# Substitutions in a nanobody against a bacterial DinB-like domain-containing protein

Target sequence: MKIPAIKKLVETQSIEALREAEEQLINEETPSFEIEGADEGEQLTHVFGAIWILNHMGDHNVDFKTALREFTQKVRISIN

Starting nanobody (VHH): QVQLQESGGGLVQPGGSLRLSCAASGFTLSDFFSYWVRQAPEKGLEWVSTIISFGGDTYYKESVKGRFTVSRDNAKNTLYLQMNSLKPEDAAQYYCATYRISEDDEDDTYRGQGTQVTVSS

The predicted pose of the binder on its target:
């Protein structure tokens, strides 16, 4: 999961476009815009992250930087 | 030191069921995303299912929707894939995968050795 890939999606796509792309990837169709990822699962992960950030910005009335920080805190892998 | 170990594959008849397991060690599966992918002979990797750690949302490739169920047991640090109504086209090597967050272009995907699912009449 790559932060730059998620940031690009948030900066360049609407939530409606991201939801369409999610559905296209699930249905093995090609989205209308580039989604970075090593496979469809990583591509979906980046789309889900972008949707979460956009929703979080709207729901909590916070800017992109704040929403991204909270997202990265939630997704950090805990290595034992 | 980070490892994922898939198990539970085998030979089943069409219409049969299998439950795959993916045990994680060296890290916690409670991270944001975990997924299943599969690879059949002469095909690339195909995404099968995703589970999101917060909210517990699950997502499925259309061809497996209603037949496969992904779940996670955080206490056992284990991801599951329940496969019902198996078809010959489901035969593949199944892998679980998860991601580490990365600030750069490095591939931080963790994936196990896989477990073979064979469906034959």
């Amino acid at each position: 999961m790559k932060i730059p890939a998620i940031k690009k999606l948030v900066e360049t796509q609407s939530i409606e476009a991201l939801r369409e792309a999610e559905e296209q990837l699930i249905n093995e169709e090609t989205p209308s815009f580039e989604i970075e990822g090593a496979d469809e699962g990583e591509q979906l992960t980046h789309v889900f992250g972008a949707i979460w950030i956009l929703n979080h910005m709207g729901d909590h009335n916070v800017d992109f930087k704040t929403a991204l920080r909270e997202f990265t805190q939630k997704v950090r892998i805990s290595i034992n | 030191q980070v490892q994922l170990q898939e198990s539970g594959g085998g030979l089943v008849q069409p219409g049969g069921s299998l439950r795959l397991s993916c045990a994680a060690s060296g890290f916690t599966l409670s991270d944001f995303f975990s997924y299943w992918v599969r690879q059949a002979p002469e095909k690339g990797l195909e995404w099968v299912s995703t589970i999101i750690s917060f909210g517990g949302d699950t997502y499925y490739k259309e061809s497996v929707k209603g037949r496969f169920t992904v779940s996670r047991d955080n206490a056992k640090n284990t991801l599951y894939l329940q496969m019902n109504s198996l078809k010959p086209e489901d035969a593949a090597q199944y892998y679980c995968a998860t991601y580490r967050i990365s600030e750069d272009d490095e591939d931080d995907t963790y994936r196990g050795q896989g477990t073979q699912v064979t469906v034959s009449s």

The site on this DinB-like protein is largely helical. It includes the target's N-terminal M1, K2 and I3, the acidic D39, E40 and E42, and hydrophobic side chains such as F48, W52, F71 and V75. Residues are numbered sequentially along each chain, not by an antibody scheme.

All structures and outcomes here come from computational prediction, and none from an assay. Every substitution is in the binder, and each mutant is built on and compared with the incumbent, the best design so far.

## Mutant 1: F32W, Y35H and Y99V

Is this combination affinity-enhancing, affinity-reducing or neutral?

Result: Affinity-reducing, by prediction, so the starting design stays. In the incumbent, F32 rests on target V75, Y35 and Y99 hydrogen-bond to target D39, and Y99 also lies against target M1, G41, E42 and T45. The mutant cannot be placed reliably, and no single substitution can be blamed.

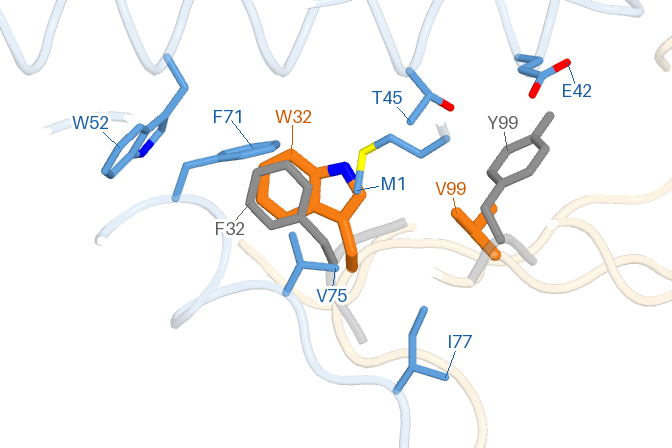
Y99V and F32W, with old side chains gray, new ones orange and target residues, including M1, E42 and V75, blue. The close-ups each come from a single predicted structure, whose polar contacts are dashed; the description keeps to bonds found in a majority of the models.

## Mutant 2: F54Y

Does F54Y make the nanobody bind better?

Result: No, predicted binding stays about the same, and the incumbent stands. Either ring at this CDR2 position sits against target W52, so the added hydroxyl appears to contribute little.

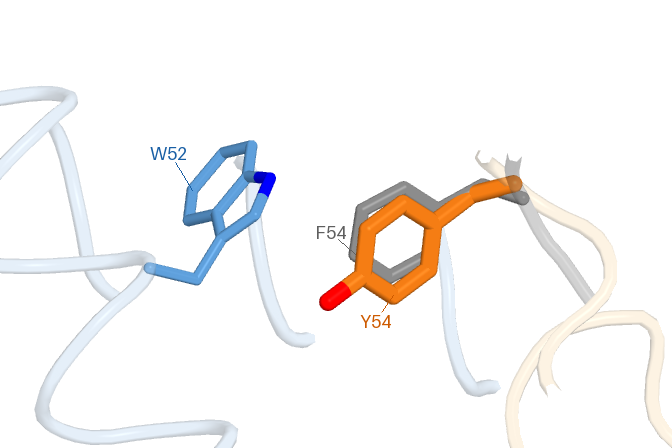
F54Y beside target W52.

## Mutant 3: I101L

Is the I101L mutant worse at binding than the incumbent?

Result: No, they are predicted to be comparable, and the incumbent is unchanged. In CDR3, leucine meets target M1, I3, T72 and V75 just as isoleucine does. This mostly hydrophobic patch seems to accept either isomer.

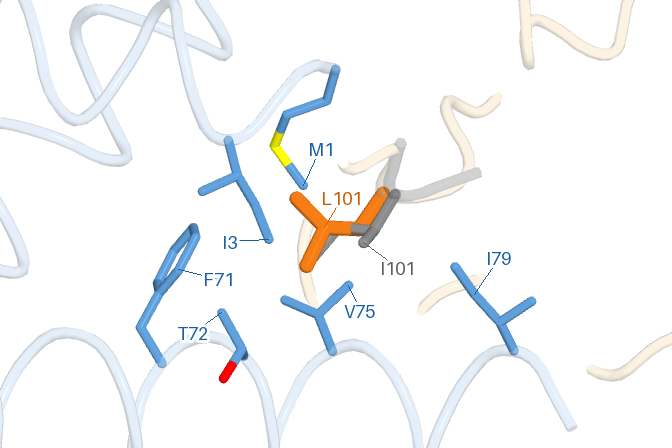
I101L among target M1, I3, F71, T72 and V75.

## Mutant 4: Y35N

Does the Y35N mutant bind less or more avidly than the incumbent?

Result: About equally avidly, as modelled, and Y35 stays. This CDR1 tyrosine hydrogen-bonds to target D39 and covers G41, whereas asparagine only grazes target G41 and E42. Binder T28 also loses its backbone hydrogen bond with target S78. Neither bond seems essential here.

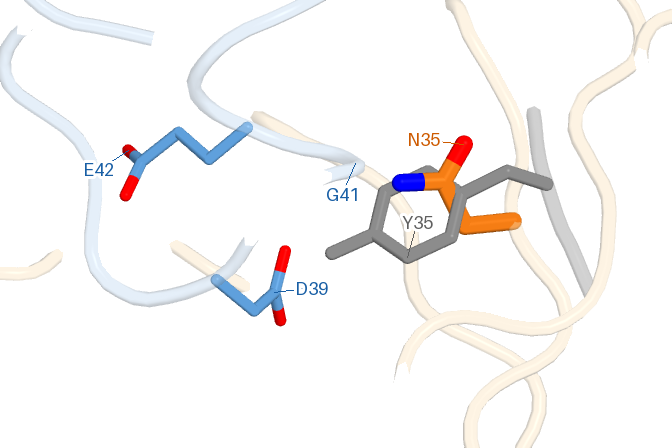
Y35N near target D39, G41 and E42.

## Mutant 5: G26I

Is binding preserved with G26I?

Result: Yes, essentially preserved in the prediction, but the substitution is not adopted. G26 in CDR1 makes a backbone hydrogen bond with target N80, while isoleucine merely brushes target S78 and N80. The bond from binder T28 to target S78 also goes, suggesting that this edge of the interface matters little.

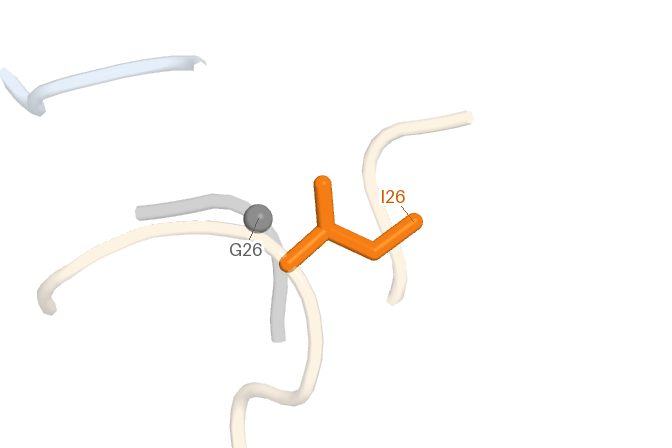
G26I, with the old binder laid onto the new pose and no target residue near enough to draw.

## Mutant 6: Y99T

Weaker or stronger: the binder with Y99T?

Result: Stronger, by prediction, and it becomes the incumbent. The CDR3 tyrosine hydrogen-bonds to target D39 and the E42 backbone. Threonine bonds instead to the backbone of target M1, while still touching M1 and T45. A small polar side chain apparently fits well enough to offset other losses: binder T28's bond with target S78 and binder R100's contact with target I77.

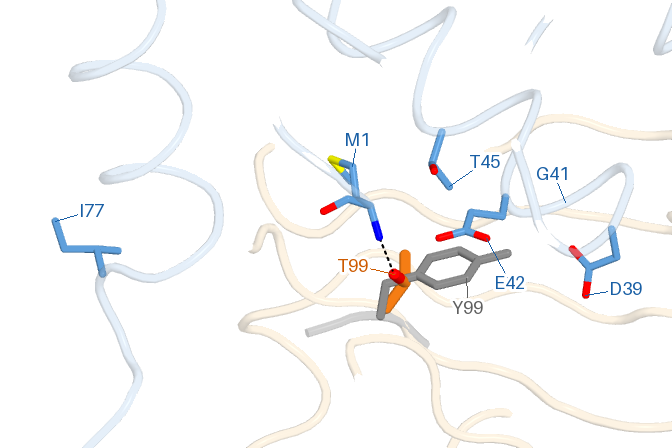
Y99T amid target M1, D39, E42 and T45.

## Mutant 7: T99K

Does T99K enhance affinity, reduce it or leave it alone?

Result: It reduces predicted affinity, so T99 stays. Lysine forms a salt bridge with target E42 but gives up threonine's hydrogen bond to target M1 and its packing against M1 and T45. Binder Y35 also parts from target D39 and G41, although binder Y59 gains contact with target I26. The charge pair seems a poor trade for the local fit.

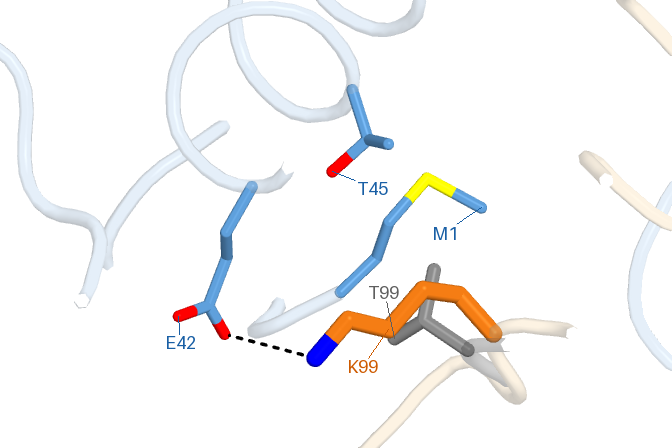
T99K with target M1, E42 and T45.

## Mutant 8: E103W

Does E103W improve binding?

Result: No, computed binding is about the same, and E103 remains. This CDR3 glutamate hardly reaches target K2 and I3, while tryptophan lies against target I3 and L68. The contacts do not explain why the added hydrophobic packing brings no gain.

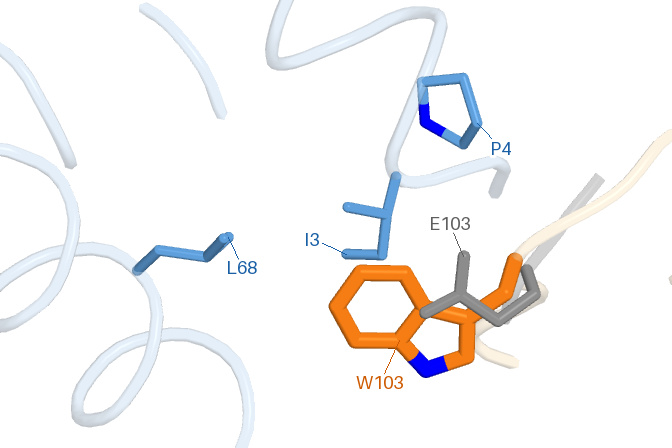
E103W near target I3, P4 and L68.

## Mutant 9: S102E

Does the S102E mutant bind worse than the incumbent?

Result: Yes, it is predicted to be worse and is dropped. S102 in CDR3 pairs backbone to backbone with target M1 and I3, and the mutant has no dependable modelled position. A longer, charged side chain may be hard to accommodate where the main chains run so close.

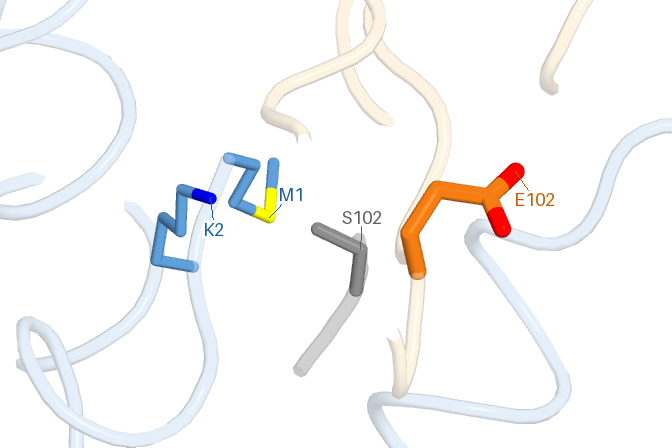
S102E beside target M1 and K2.

## Mutant 10: T99R, I101L and E103D

With these CDR3 substitutions, does the nanobody bind less or more avidly?

Result: Less avidly, by prediction, and the set is discarded. Arginine trades threonine's hydrogen bond to target M1 for salt bridges with target D39 and E42. L101 keeps isoleucine's partners except target R76, and D103 remains peripheral. Binder Y35 and W47 lose hydrogen bonds to target D39 and E40, respectively, while contacts appear near the target's C-terminus. The resemblance to T99K points to arginine, but its effect is not isolated.

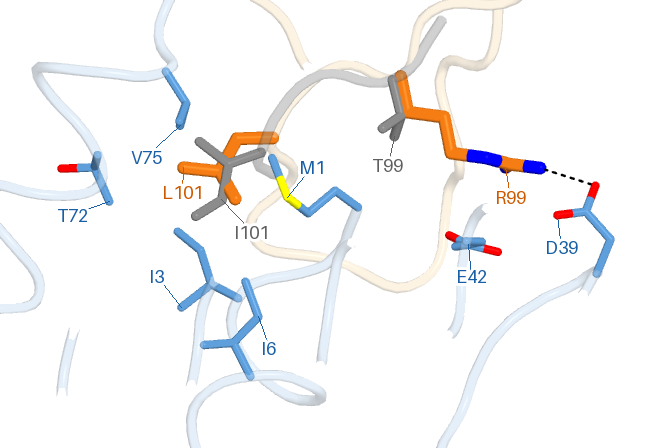
I101L and T99R with target M1, I3, D39, E42 and V75.

## Mutant 11: T99R, I101L and T109N

Is binding preserved with this combination?

Result: No, predicted binding is reduced, and the incumbent holds. The substitutions alter CDR3 residues that hydrogen-bond to target M1 (T99), fill the patch around target I3 and F71 (I101), and hydrogen-bond to target E42 (T109). The mutant complex is too uncertain to show which contacts survive.

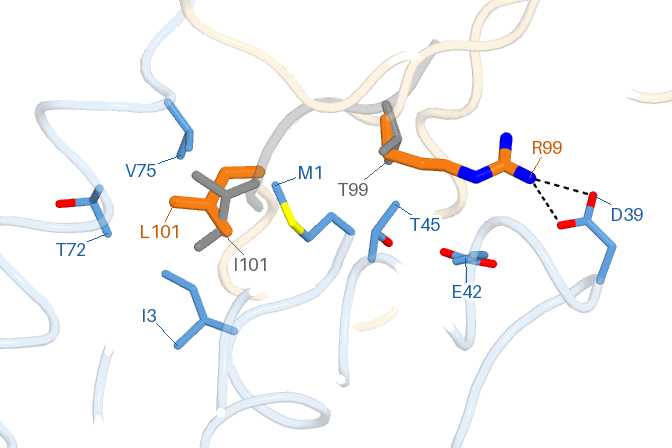
I101L and T99R near target M1, I3, D39, E42 and T45.

## Mutant 12: T99I

Is the binder weaker or stronger with T99I?

Result: Weaker, as modelled, so threonine is retained. Isoleucine still touches target M1 and T45 but has no hydroxyl to bond with the M1 backbone. New contacts from binder G26 to target N80, and from binder F32 and R100 to target I77, do not compensate. Both side chains are beta-branched, so the comparison suggests that the hydrogen bond matters, though extra bulk may count too.

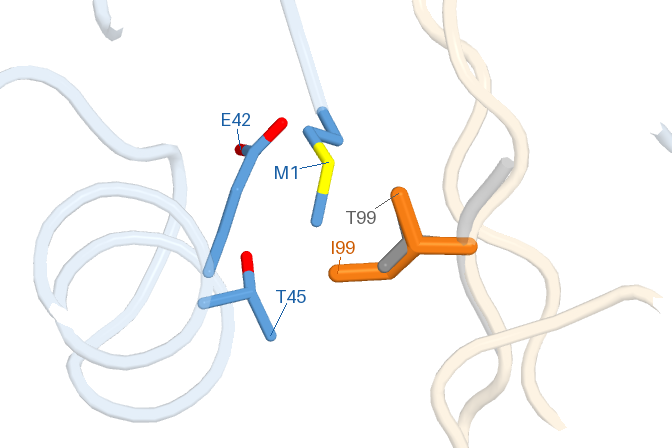
T99I with target M1, E42 and T45.

## Mutant 13: D31M

Is D31M affinity-enhancing, affinity-reducing or neutral?

Result: Neutral in the prediction, and not carried forward. D31 in CDR1 only skims target V75 and R76, while methionine settles against R76. Binder S63 gains a hydrogen bond to target E28 and binder R100 touches target I77, yet these additions bring no clear benefit.

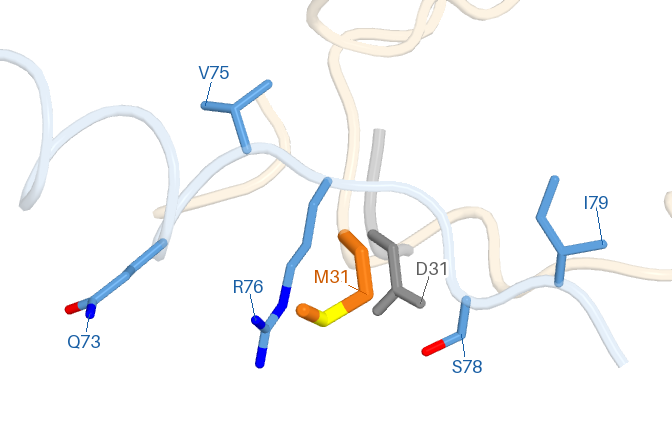
D31M near target V75, R76 and S78.

## Mutant 14: T50I, I101Y and D108Y

Do these substitutions make the nanobody bind better?

Result: No, predicted binding is far worse, and the incumbent stays. There, T50 in CDR2 touches target F48, I101 occupies the hydrophobic patch, and D108 in CDR3 forms a salt bridge with target K2 and a hydrogen bond to the M1 backbone. No trustworthy arrangement emerges for the mutant. Crowding by the tyrosines and loss of the charge pair are plausible causes, but the substitutions cannot be separated.

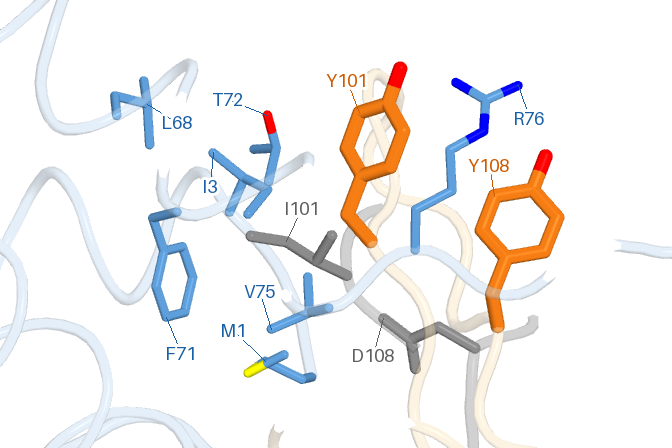
I101Y and D108Y with target M1, I3, F71 and V75.

## Mutant 15: D31G

Is the D31G mutant a worse binder than the incumbent?

Result: No, they are computed to be comparable, and the incumbent stands. Like aspartate, glycine makes only glancing contact with target V75 and R76, so this side chain appears dispensable. Elsewhere, binder E103 gains contact with target I3, while binder F33 and T99 lose contact with target F48 and T45, respectively.

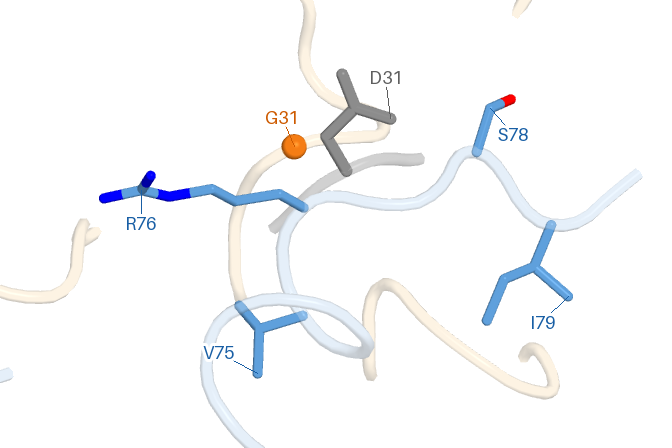
D31G near target V75, R76, S78 and I79.

## Mutant 16: F32M, Y35S and S53L

Does this mutant bind less or more avidly than the incumbent?

Result: Less avidly, by prediction, and it is set aside. In the incumbent, F32 and the CDR2 residue S53 lie at the fringe of target V75, while Y35 hydrogen-bonds to target D39 and rests on G41 and T45. The mutant's placement is uncertain. Y35N is tolerated in the starting design, so the loss cannot simply be assigned to removing the tyrosine.

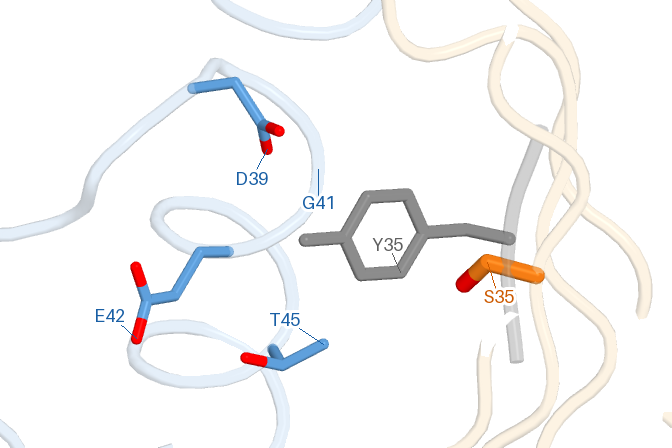
Y35S with target D39, G41, E42 and T45.

## Mutant 17: I101L

Is binding preserved when I101L is added to the incumbent carrying T99?

Result: Preserved and improved, as predicted, making this the new incumbent. Leucine keeps target M1, I3, F71 and T72 as packing partners and lets go of V75 and R76, which does not by itself explain a gain. The same substitution is neutral alongside Y99, so the value of leucine's shape may depend on the residue at binder position 99.

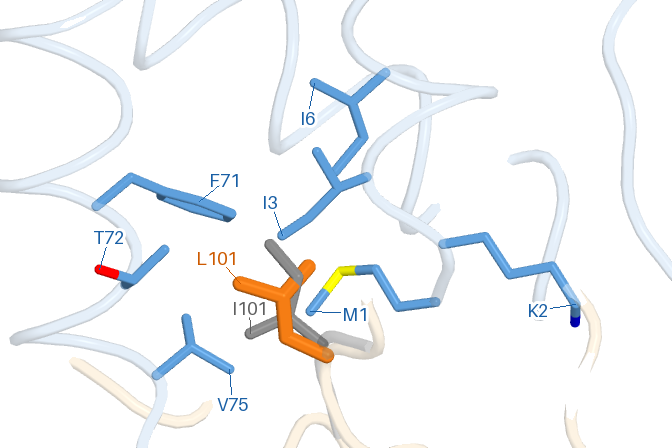
I101L among target M1, I3, F71, T72 and V75.

## Mutant 18: D31G, F54Y and D104G

Weaker or stronger: the binder with these substitutions?

Result: Stronger, as computed, and all are carried into the new incumbent. G31 loses aspartate's backbone hydrogen bond with target R76. Y54 stays against target F71, K74 and V75 but leaves W52, and position 104 in CDR3 remains marginal beside target K2. Binder T50 also loses contact with target F48.

These contacts do not account for the gain. The glycines may let the loops settle more comfortably, but D31G and F54Y are each neutral in earlier backgrounds and D104G is never tested alone, so none can take the credit.

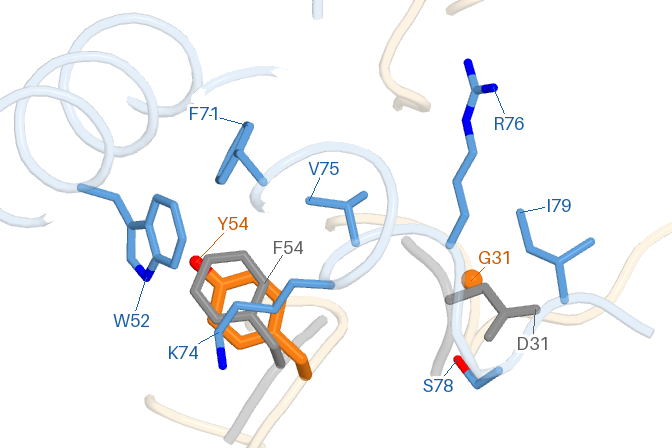
F54Y and D31G with target W52, F71, K74, V75 and R76.

## Mutant 19: T99W

Does T99W enhance affinity, reduce it or make no difference?

Result: It greatly reduces predicted affinity, and the incumbent stays. Tryptophan lies against target M1 and T45 but lacks threonine's hydrogen bond to the M1 backbone, and binder Y35 loses its hold on target D39. The large ring probably crowds a space better suited to a short polar side chain.

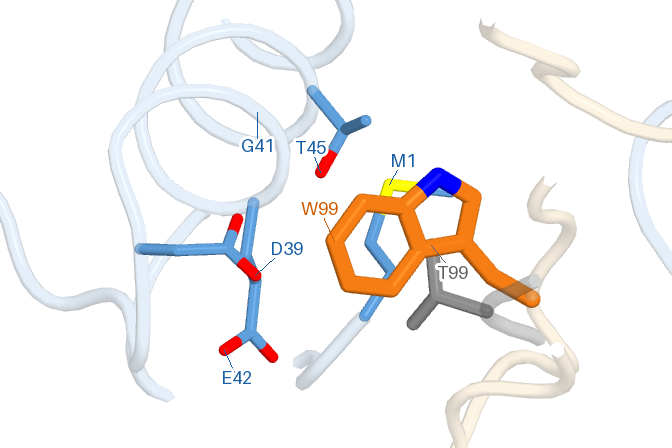
T99W amid target M1, D39, G41, E42 and T45.

## The design with D31G, F54Y, Y99T, I101L and D104G

Mutant 18 is the best design overall. It is predicted to bind far better than the starting nanobody, and its interface is modelled with confidence.

Its sequence: QVQLQESGGGLVQPGGSLRLSCAASGFTLSGFFSYWVRQAPEKGLEWVSTIISYGGDTYYKESVKGRFTVSRDNAKNTLYLQMNSLKPEDAAQYYCATTRLSEGDEDDTYRGQGTQVTVSS

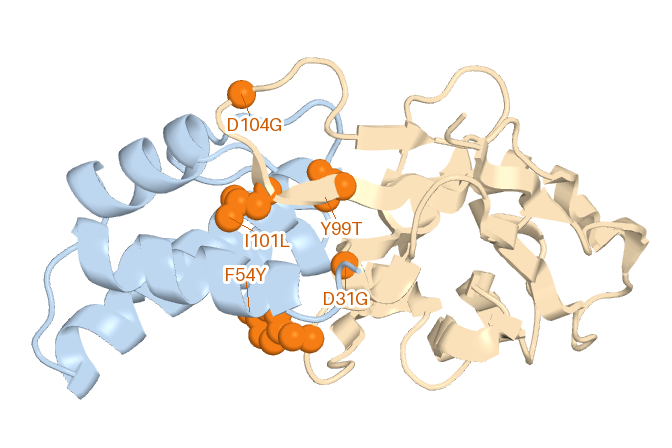
The whole final complex, with the target pale blue, the binder pale orange and side chains that differ from the start as orange spheres.

## What this target wants from a binder

The predictions favor a CDR3 that lies along the target's N-terminus, with binder R100 and S102 pairing through their backbones with target M1, and S102 also with I3. At binder position 99 they favor threonine, small and able to hydrogen-bond to the target M1 backbone. At 101 they favor an aliphatic side chain against target M1, I3, F71 and T72, preferably leucine once T99 is present.

Around this core, the model places binder aromatics on the target's surface: F33 on M1, T45 and V75, Y35 on D39 and G41, W47 on I26 and L44, Y54 on F71, K74 and V75, and Y59 on F48. Binder K61, D108 and R111 form salt bridges with target E28, K2 and D39, respectively, although none of these is tested alone. Single substitutions at binder positions 26, 31, 35, 54 and 103 make little predicted difference.

The predictions disfavor lysine, isoleucine and especially tryptophan at binder position 99, glutamate at 102, and the tested combinations containing arginine at 99 or tyrosines at 101 and 108. Overall, they favor keeping a close fit to the target's N-terminus over reaching from position 99 for its acidic residues.